Scientist: The target is a DNA-binding helix-turn-helix protein from Levilactobacillus.

Target sequence: MIELDLRLIKSRRIELKLTQQDMADYLDMGSKANYSRYESGKYAFDANTIPMLHKVLGIPITKLFTQKVTDSETIASTEEVS

Starting antibody Fv, numbered sequentially along each chain: VH: QVQLQESGPGLVKPSETLSLTCTVSGGLENWWLKAWGWIRQPPGKGLEWIGSISGEESTNYNPSLKSRVTISVDTSKNQFSLKMNSMTAADTAVYYCARIKPSKEALLGGAGASALDYWGQGTLVTVSS VL: QSALTQPPSVSGAPGQRVAISCTGSSANIGGGSYVHWYQQLPRTAPKLLIYGNSKRPSGVPDRFSGSQSGTSASLVITGLQPEDEADYFCQSGDSSLNVAVFGTGTKVTVL

Modelled complex:
Amino acid sequence: MIELDLRLIKSRRIELKLTQQDMADYLDMGSKANYSRYESGKYAFDANTIPMLHKVLGIPITKLFTQKVTDSETIASTEEVS
Amino acid sequence: QVQLQESGPGLVKPSETLSLTCTVSGGLENWWLKAWGWIRQPPGKGLEWIGSISGEESTNYNPSLKSRVTISVDTSKNQFSLKMNSMTAADTAVYYCARIKPSKEALLGGAGASALDYWGQGTLVTVSS
Amino acid sequence: QSALTQPPSVSGAPGQRVAISCTGSSANIGGGSYVHWYQQLPRTAPKLLIYGNSKRPSGVPDRFSGSQSGTSASLVITGLQPEDEADYFCQSGDSSLNVAVFGTGTKVTVL
């Protein structure tokens, strides 16, 4: 299963010294409160946001996604969780 | 604090090329996300857009000036520059550099529809023999 | 290519309300561009006053407000102060959004 890597998105934003308001501005989300809901996973980023995430964060599109190992739960506990 | 400062000659002879540089200090993180503009104002008159450049070096020019204008960026010096060929007395104006306010539109090339949130103090360029 | 039309001047007494129109067309404001406003005090650079039709940057008093409808925009100054005496310019993008179009400018005089 493939989904956006929210931890990478957050980590890269902090590395670039972008505020959540900066992200809201670049993604046309109005406020940092609204952006925060997406970065925390409460809301899902839609597909139309992916090109802008790539452009703003400098992350290749292929690296924006995790590849979950859902067929083998034996590695779901690997310590890539925060 | 972002600050912009124009520099260049205050006097240019007719038919010669104007060369101005804008030096940017502060707010330089993520330069590829930033965009910059040049605006001019003839004495006692209104504002005229000259053009813009992004950190990715994409340029957009006022169509009425496009044939004479080149805007460039040198990120290693935190500068962007304006060259305008074939100057005439009608080009006498205060020239401003400005930052394009960060936005989705600015990143997608809509620099003209974006606000200019920081301006240099302006430099008067007089075209006279 | 064509400038946005503004009245050449407006005036008001201290404490009064003045409004400045910014009239465009389908080729700019009506094409979906946001409108921005600048205040230019004498012999100074323009300063961003309103962006995105109605948003105020930090430090701009709430007596300044902006709006957009159709092909036009308006800047309203309430509680007019002597320091508001300046030139005011609107800005929109052209239909491509790549090129800025400025208004003709309005001188606000405080009586």

Colleague: The structures are modelled and the binding effects predicted from them, so nothing here is measured.

Scientist: Does heavy Ile100→Ser, in CDR-H3, make the starting design a weaker predicted binder?

Colleague: The starting design has no reliable placement on the target, so heavy Ile100 has no assignable contacts. Predicted binding is about unchanged, and the placement stays uncertain. The start remains the template, the best design so far, on which each round builds.

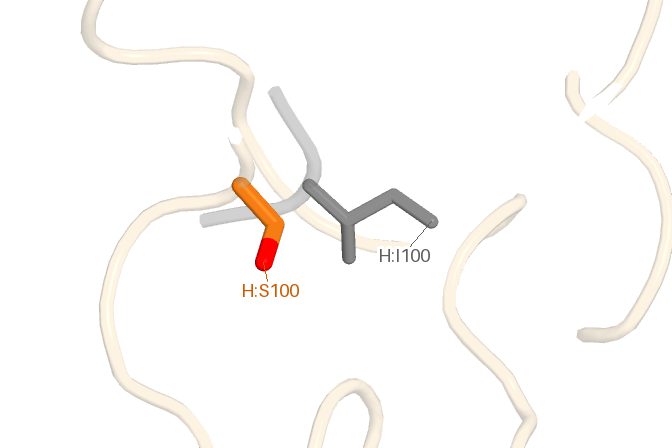
Heavy Ile100→Ser, with the old side chain gray and the new one orange; target residues, blue in close-ups, are too distant to appear. Dashes in these pictures mark polar contacts in a single prediction; the text counts only contacts that most of the models share.

Scientist: After heavy Leu33→Asp, in CDR-H1, does predicted binding go down?

Colleague: The partners of heavy Leu33 are likewise unknown. Yes, predicted binding goes down, so the template stays. Neither complex is defined well enough to show why.

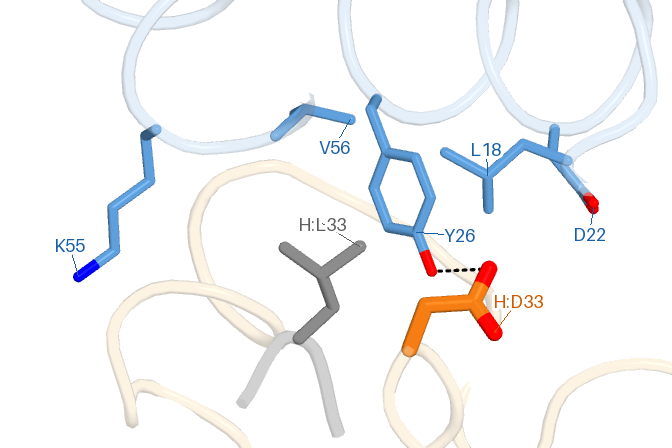
Heavy Leu33→Asp, with target Leu18, Asp22, Tyr26, Lys55 and Val56.

Scientist: How do heavy Trp32→Arg and Lys34→Arg in CDR-H1, with light Ser33→Asn in CDR-L1, alter the interaction?

Colleague: None of the old residues can be placed against the target. The predicted interaction is enhanced, and all three edits enter the template. A defined interface now appears: heavy Arg32 hydrogen-bonds to the backbone of target Lys55 and Val56, while heavy Arg34 forms a salt bridge with target Asp22 and a hydrogen bond with target Tyr26. Light Asn33 makes no lasting contact. The arginines, long and rich in hydrogen-bond donors, plausibly anchor the loop, though no edit is isolated.

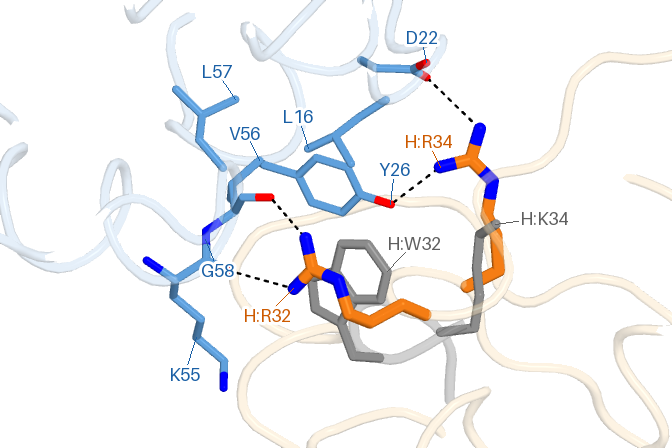
Heavy Trp32→Arg and Lys34→Arg, with target residues including Asp22, Tyr26, Lys55 and Val56.

Scientist: How does heavy Ser103→Trp, in CDR-H3, fare against the template?

Colleague: The serine just grazes target Asp25 and Tyr26. The variant is predicted to fare far worse and is dropped. The antibody no longer settles into a dependable position, perhaps because a bulky indole cannot fit where serine does.

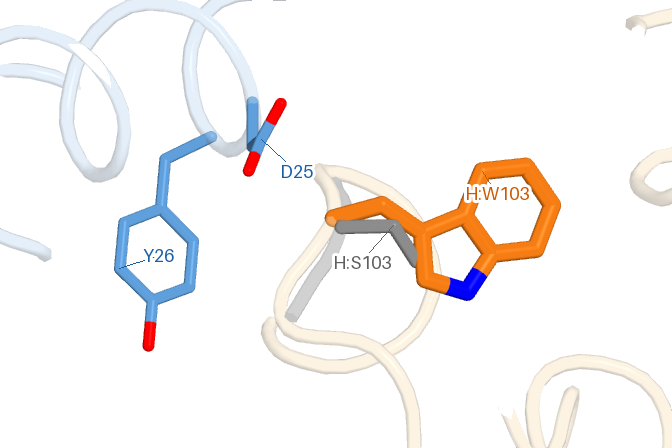
Heavy Ser103→Trp, with target Asp25 and Tyr26.

Scientist: Would heavy Asn30→Gln in CDR-H1, with light Tyr34→Lys in CDR-L1, be expected to bind less well?

Colleague: Heavy Asn30 hydrogen-bonds to the backbone of target Leu16 and rests against target Leu18; light Tyr34 has no consistent partner. No, the variant is predicted to bind better, and both edits are kept. Heavy Gln30 preserves those contacts and also packs against target Leu16, while light Lys34 stays unengaged. Heavy Glu105 also no longer sits near the like-charged target Asp28. Longer reach and less repulsion could both help, but this round cannot separate the edits.

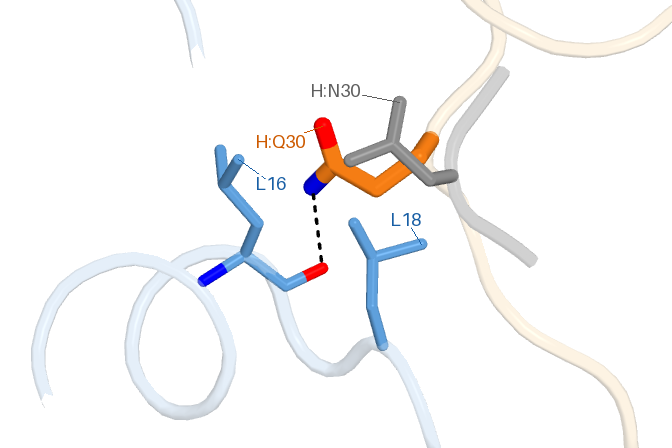
Heavy Asn30→Gln, with target Leu16 and Leu18.

Scientist: On this template, does heavy Ile100→Ser weaken predicted binding?

Colleague: The isoleucine has no stable contact with the target. No, predicted binding is stronger, and the edit is kept. Serine makes no contact either, but its surroundings shift. Heavy Gln30 gains a hydrogen bond to the backbone of target Lys17 and stops packing against target Leu16, and heavy Pro102 meets target Asp22. Target Tyr26 loses its packing with heavy Leu33 and its hydrogen bond with heavy Arg34, while heavy Arg32 approaches the like-charged target Arg12. The benefit seems indirect and dependent on context, since the same edit is neutral in the starting design.

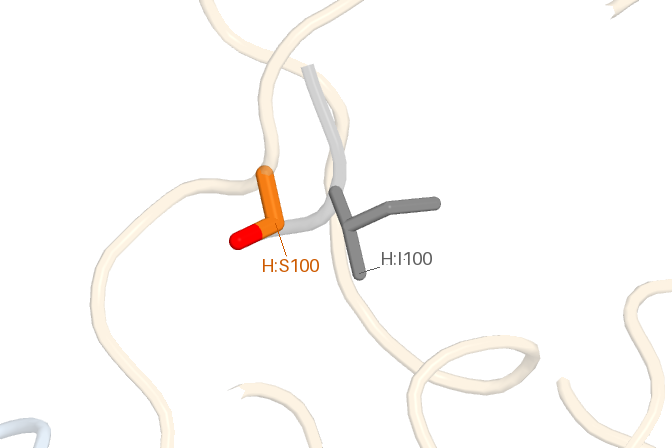
Heavy Ile100→Ser, with no target residue near enough to draw.

Scientist: After heavy Gln30→Asn, does predicted binding fall?

Colleague: The glutamine hydrogen-bonds to the backbone of target Leu16 and Lys17 and lies against target Leu18. Yes, predicted binding falls, so glutamine stays. Asparagine only brushes those residues. It has the same amide on a side chain one carbon shorter, which suggests that reach matters.

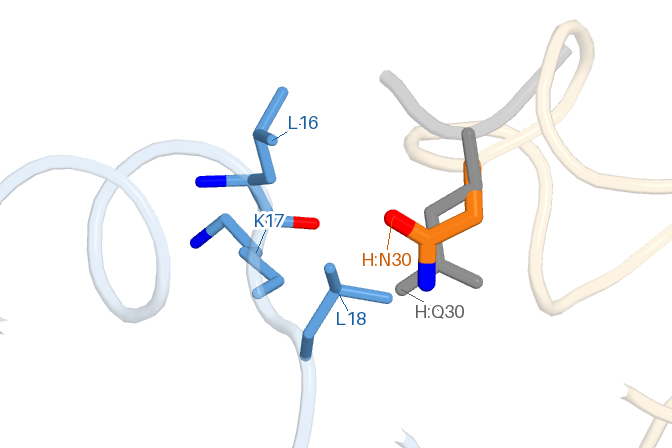
Heavy Gln30→Asn, with target Leu16, Lys17 and Leu18.

Scientist: How does heavy Gln30→Ser alter the interaction?

Colleague: Glutamine starts with the same contacts to target Leu16, Lys17 and Leu18. The predicted interaction is diminished, and the template stands. Serine holds none of those contacts, probably because its hydroxyl falls short of the target backbone.

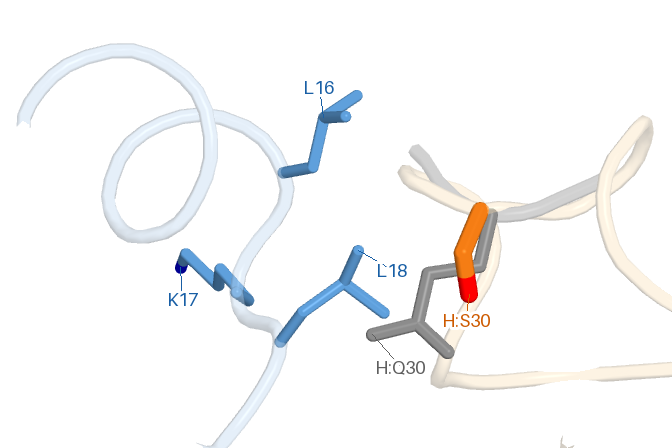
Heavy Gln30→Ser, with target Leu16, Lys17 and Leu18.

Scientist: How does heavy Leu33→Lys fare together with light Tyr51→Ser, in the framework?

Colleague: Heavy Leu33 nestles against target Leu18 and Val56, and its backbone hydrogen-bonds to target Tyr26. Light Tyr51 packs against target Asp25 and hydrogen-bonds to it. The pair is predicted to fare far worse and is discarded.

Heavy Lys33 keeps the backbone bond, leans on target Tyr26 and hydrogen-bonds to the backbone of target Val56, but loses leucine's packing. Light Ser51 disengages. Heavy Gln30 and Arg32 also lose their bonds to target Leu16 and Lys55, respectively. A charge in a hydrophobic patch may be costly, as may losing the tyrosine.

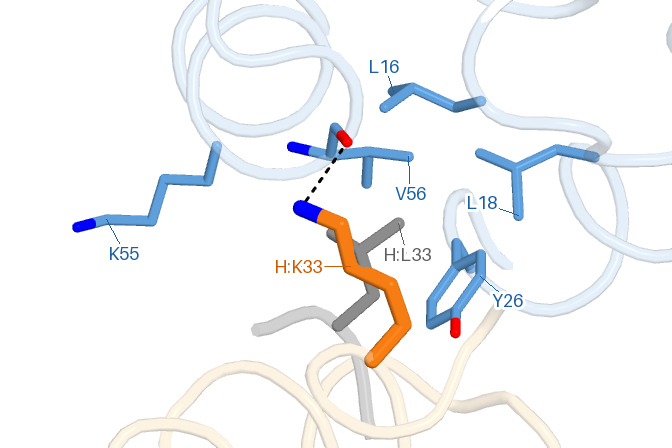
Heavy Leu33→Lys, with target Leu16, Leu18, Tyr26, Lys55 and Val56.

Scientist: Would heavy Arg32→Trp, with heavy Gly110→Pro in CDR-H3, be expected to bind less well?

Colleague: Heavy Arg32 hydrogen-bonds to the backbone of target Lys55 and Val56, near target Arg12; heavy Gly110 has no regular partner. Yes, the variant is predicted to bind far less well, and neither edit is kept. Neither new residue engages the target. Heavy Gln30 gains packing against target Leu16 but loses its bond to target Lys17, heavy Leu107 leaves target Val56, and light Tyr51 loses its bond to target Asp25. Losing arginine's hydrogen bonds is a plausible cause, but proline could also distort its loop.

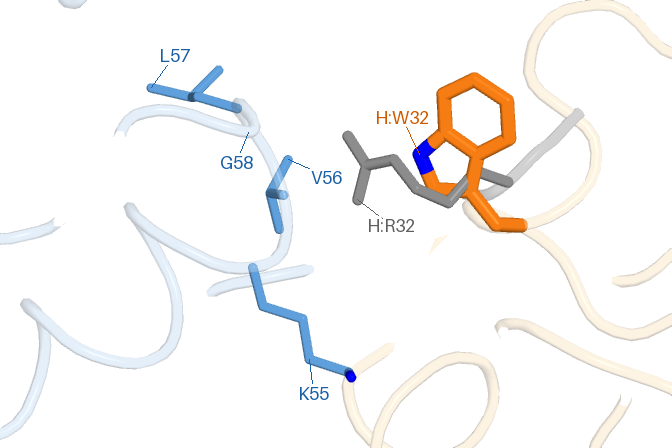
Heavy Arg32→Trp, with target Lys55, Val56, Leu57 and Gly58.

Scientist: Does heavy Trp31→Phe, in CDR-H1, make a weaker predicted binder?

Colleague: The tryptophan makes no persistent target contact. No, the prediction is a stronger binder, which becomes the template. Phenylalanine has no direct partner either. Heavy Leu107 gains packing against target Met52, while light Tyr51 loses its hydrogen bond to target Asp25 and light Lys55 eases off target Gly30. The smaller ring may let the loops settle differently, but the contacts give no clear explanation.

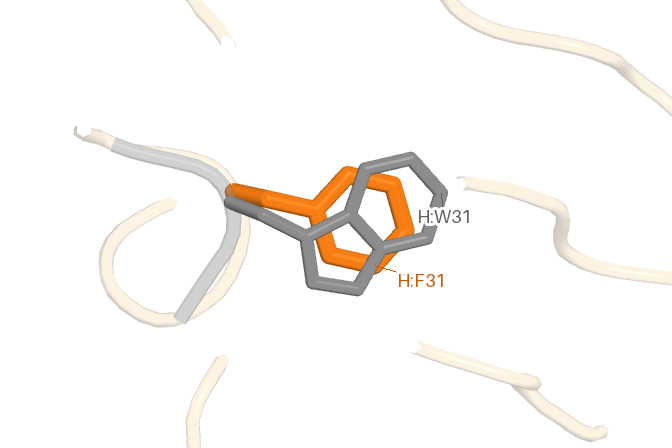
Heavy Trp31→Phe, with no target residue near enough to draw.

Scientist: With that in place, does predicted binding go down after heavy Gln30→Asn?

Colleague: Glutamine still bonds to the backbone of target Leu16 and Lys17 and rests on target Leu18. Yes, predicted binding goes down, and glutamine stays. Asparagine keeps the other contacts this time but misses target Lys17, again consistent with insufficient reach.

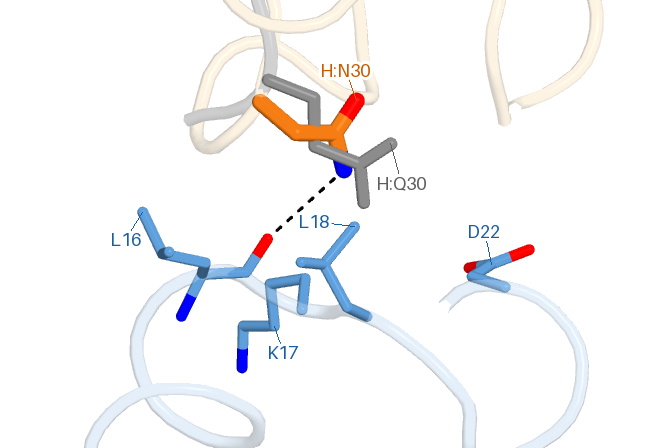
Heavy Gln30→Asn, with target Leu16, Lys17, Leu18 and Asp22.

Scientist: How does heavy Glu29→Thr, in CDR-H1, alter the interaction?

Colleague: The glutamate lies along target Leu16 and Lys17 and forms a salt bridge with that lysine. The predicted interaction is diminished, so the edit is dropped. Threonine keeps no firm contact, probably because it lacks both the charge and the length.

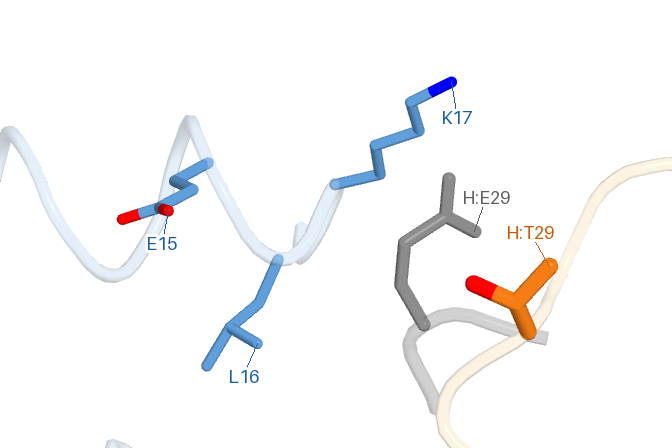
Heavy Glu29→Thr, with target Glu15, Leu16 and Lys17.

Scientist: How does heavy Gln30→Asn fare alongside heavy Lys104→Leu, in CDR-H3?

Colleague: Heavy Gln30 holds target Leu16, Lys17 and Leu18 as before, and heavy Lys104 lies against target Met52. The pair is predicted to fare far worse, leaving the template unchanged. Heavy Asn30 again misses target Lys17. Heavy Leu104 still meets target Met52, but heavy Leu108 no longer does. Since the asparagine alone costs less, the leucine probably adds harm, perhaps by disturbing neighbouring packing.

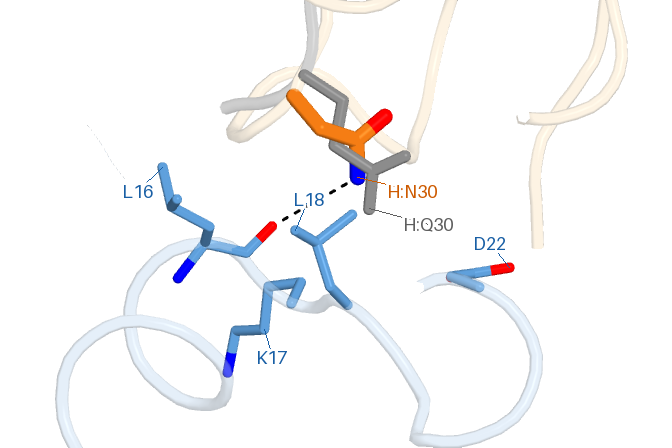
Heavy Gln30→Asn, with target Leu16, Lys17, Leu18 and Asp22.

Scientist: Would heavy Leu33→Thr be expected to bind less well than the template?

Colleague: Leucine packs against target Leu18 and Val56, with its backbone bonded to target Tyr26. Yes, the variant is predicted to bind less well, so leucine stays. Threonine keeps the backbone bond and the contact with target Val56, and adds packing and a hydrogen bond with target Tyr26, but loses target Leu18. The added polar contact apparently cannot replace leucine's hydrophobic fit, a reading that also suits the aspartate and lysine variants.

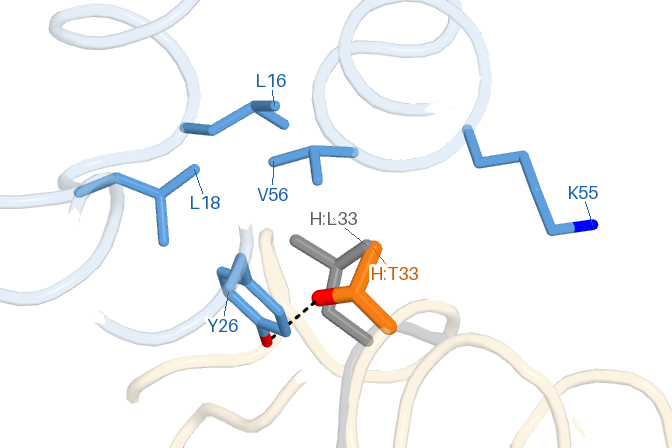
Heavy Leu33→Thr, with target Leu16, Leu18, Tyr26, Lys55 and Val56.

Scientist: Does light Lys55→Leu, in CDR-L2, weaken predicted binding?

Colleague: That lysine only skims target Gly30. No, predicted binding is about unchanged, and the template stays. Leucine makes no sustained contact, so there seems to be little at stake here.

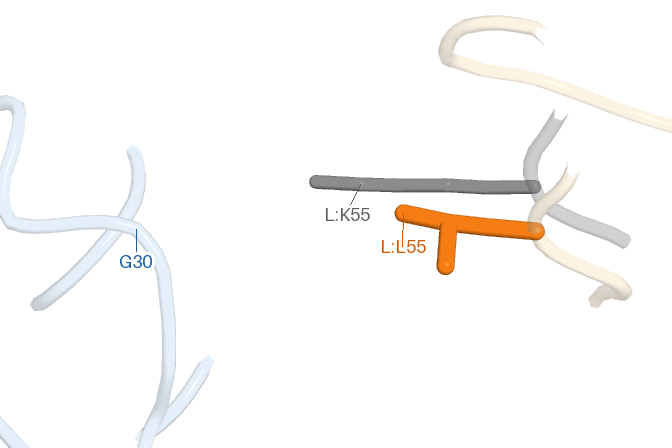
Light Lys55→Leu, with target Gly30.

Scientist: Which design is best overall?

Colleague: The one carrying heavy Asn30→Gln, Trp31→Phe, Trp32→Arg, Lys34→Arg and Ile100→Ser, with light Ser33→Asn and Tyr34→Lys. It is predicted to bind far better than the start, with a confidently modelled interface.

Final sequence: VH: QVQLQESGPGLVKPSETLSLTCTVSGGLEQFRLRAWGWIRQPPGKGLEWIGSISGEESTNYNPSLKSRVTISVDTSKNQFSLKMNSMTAADTAVYYCARSKPSKEALLGGAGASALDYWGQGTLVTVSS VL: QSALTQPPSVSGAPGQRVAISCTGSSANIGGGNKVHWYQQLPRTAPKLLIYGNSKRPSGVPDRFSGSQSGTSASLVITGLQPEDEADYFCQSGDSSLNVAVFGTGTKVTVL

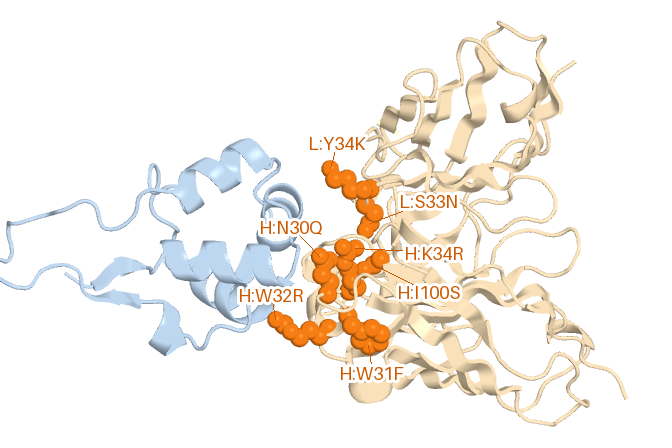
The whole final complex, with the target pale blue, the binder pale orange and side chains that differ from the start as orange spheres.

Scientist: What does this target want from a binder?

Colleague: The predictions favor an interface carried by the heavy chain. In CDR-H1, they favor acidic Glu29 for target Lys17, the long amide of Gln30 for the backbone of target Leu16 and Lys17, and hydrophobic Leu33 for target Leu18 and Val56. Heavy Arg32 supplies hydrogen bonds to the backbone of target Lys55 and Val56, though it is only ever edited in combination.

Heavy Glu56, in CDR-H2, forms a salt bridge with target Lys55. Heavy Pro102 covers target Asp22 and Tyr26, and heavy Lys104, Leu107 and Leu108 pack around target Met52. Away from direct contact, the predictions favor the smaller heavy Phe31 and, once the interface is established, heavy Ser100.

They argue against shortening heavy Gln30, replacing heavy Glu29 with a short neutral residue, putting polar or charged residues at heavy position 33, and adding bulk at heavy position 103. Leucine at heavy position 104 also looks unfavorable, on the evidence of a paired edit.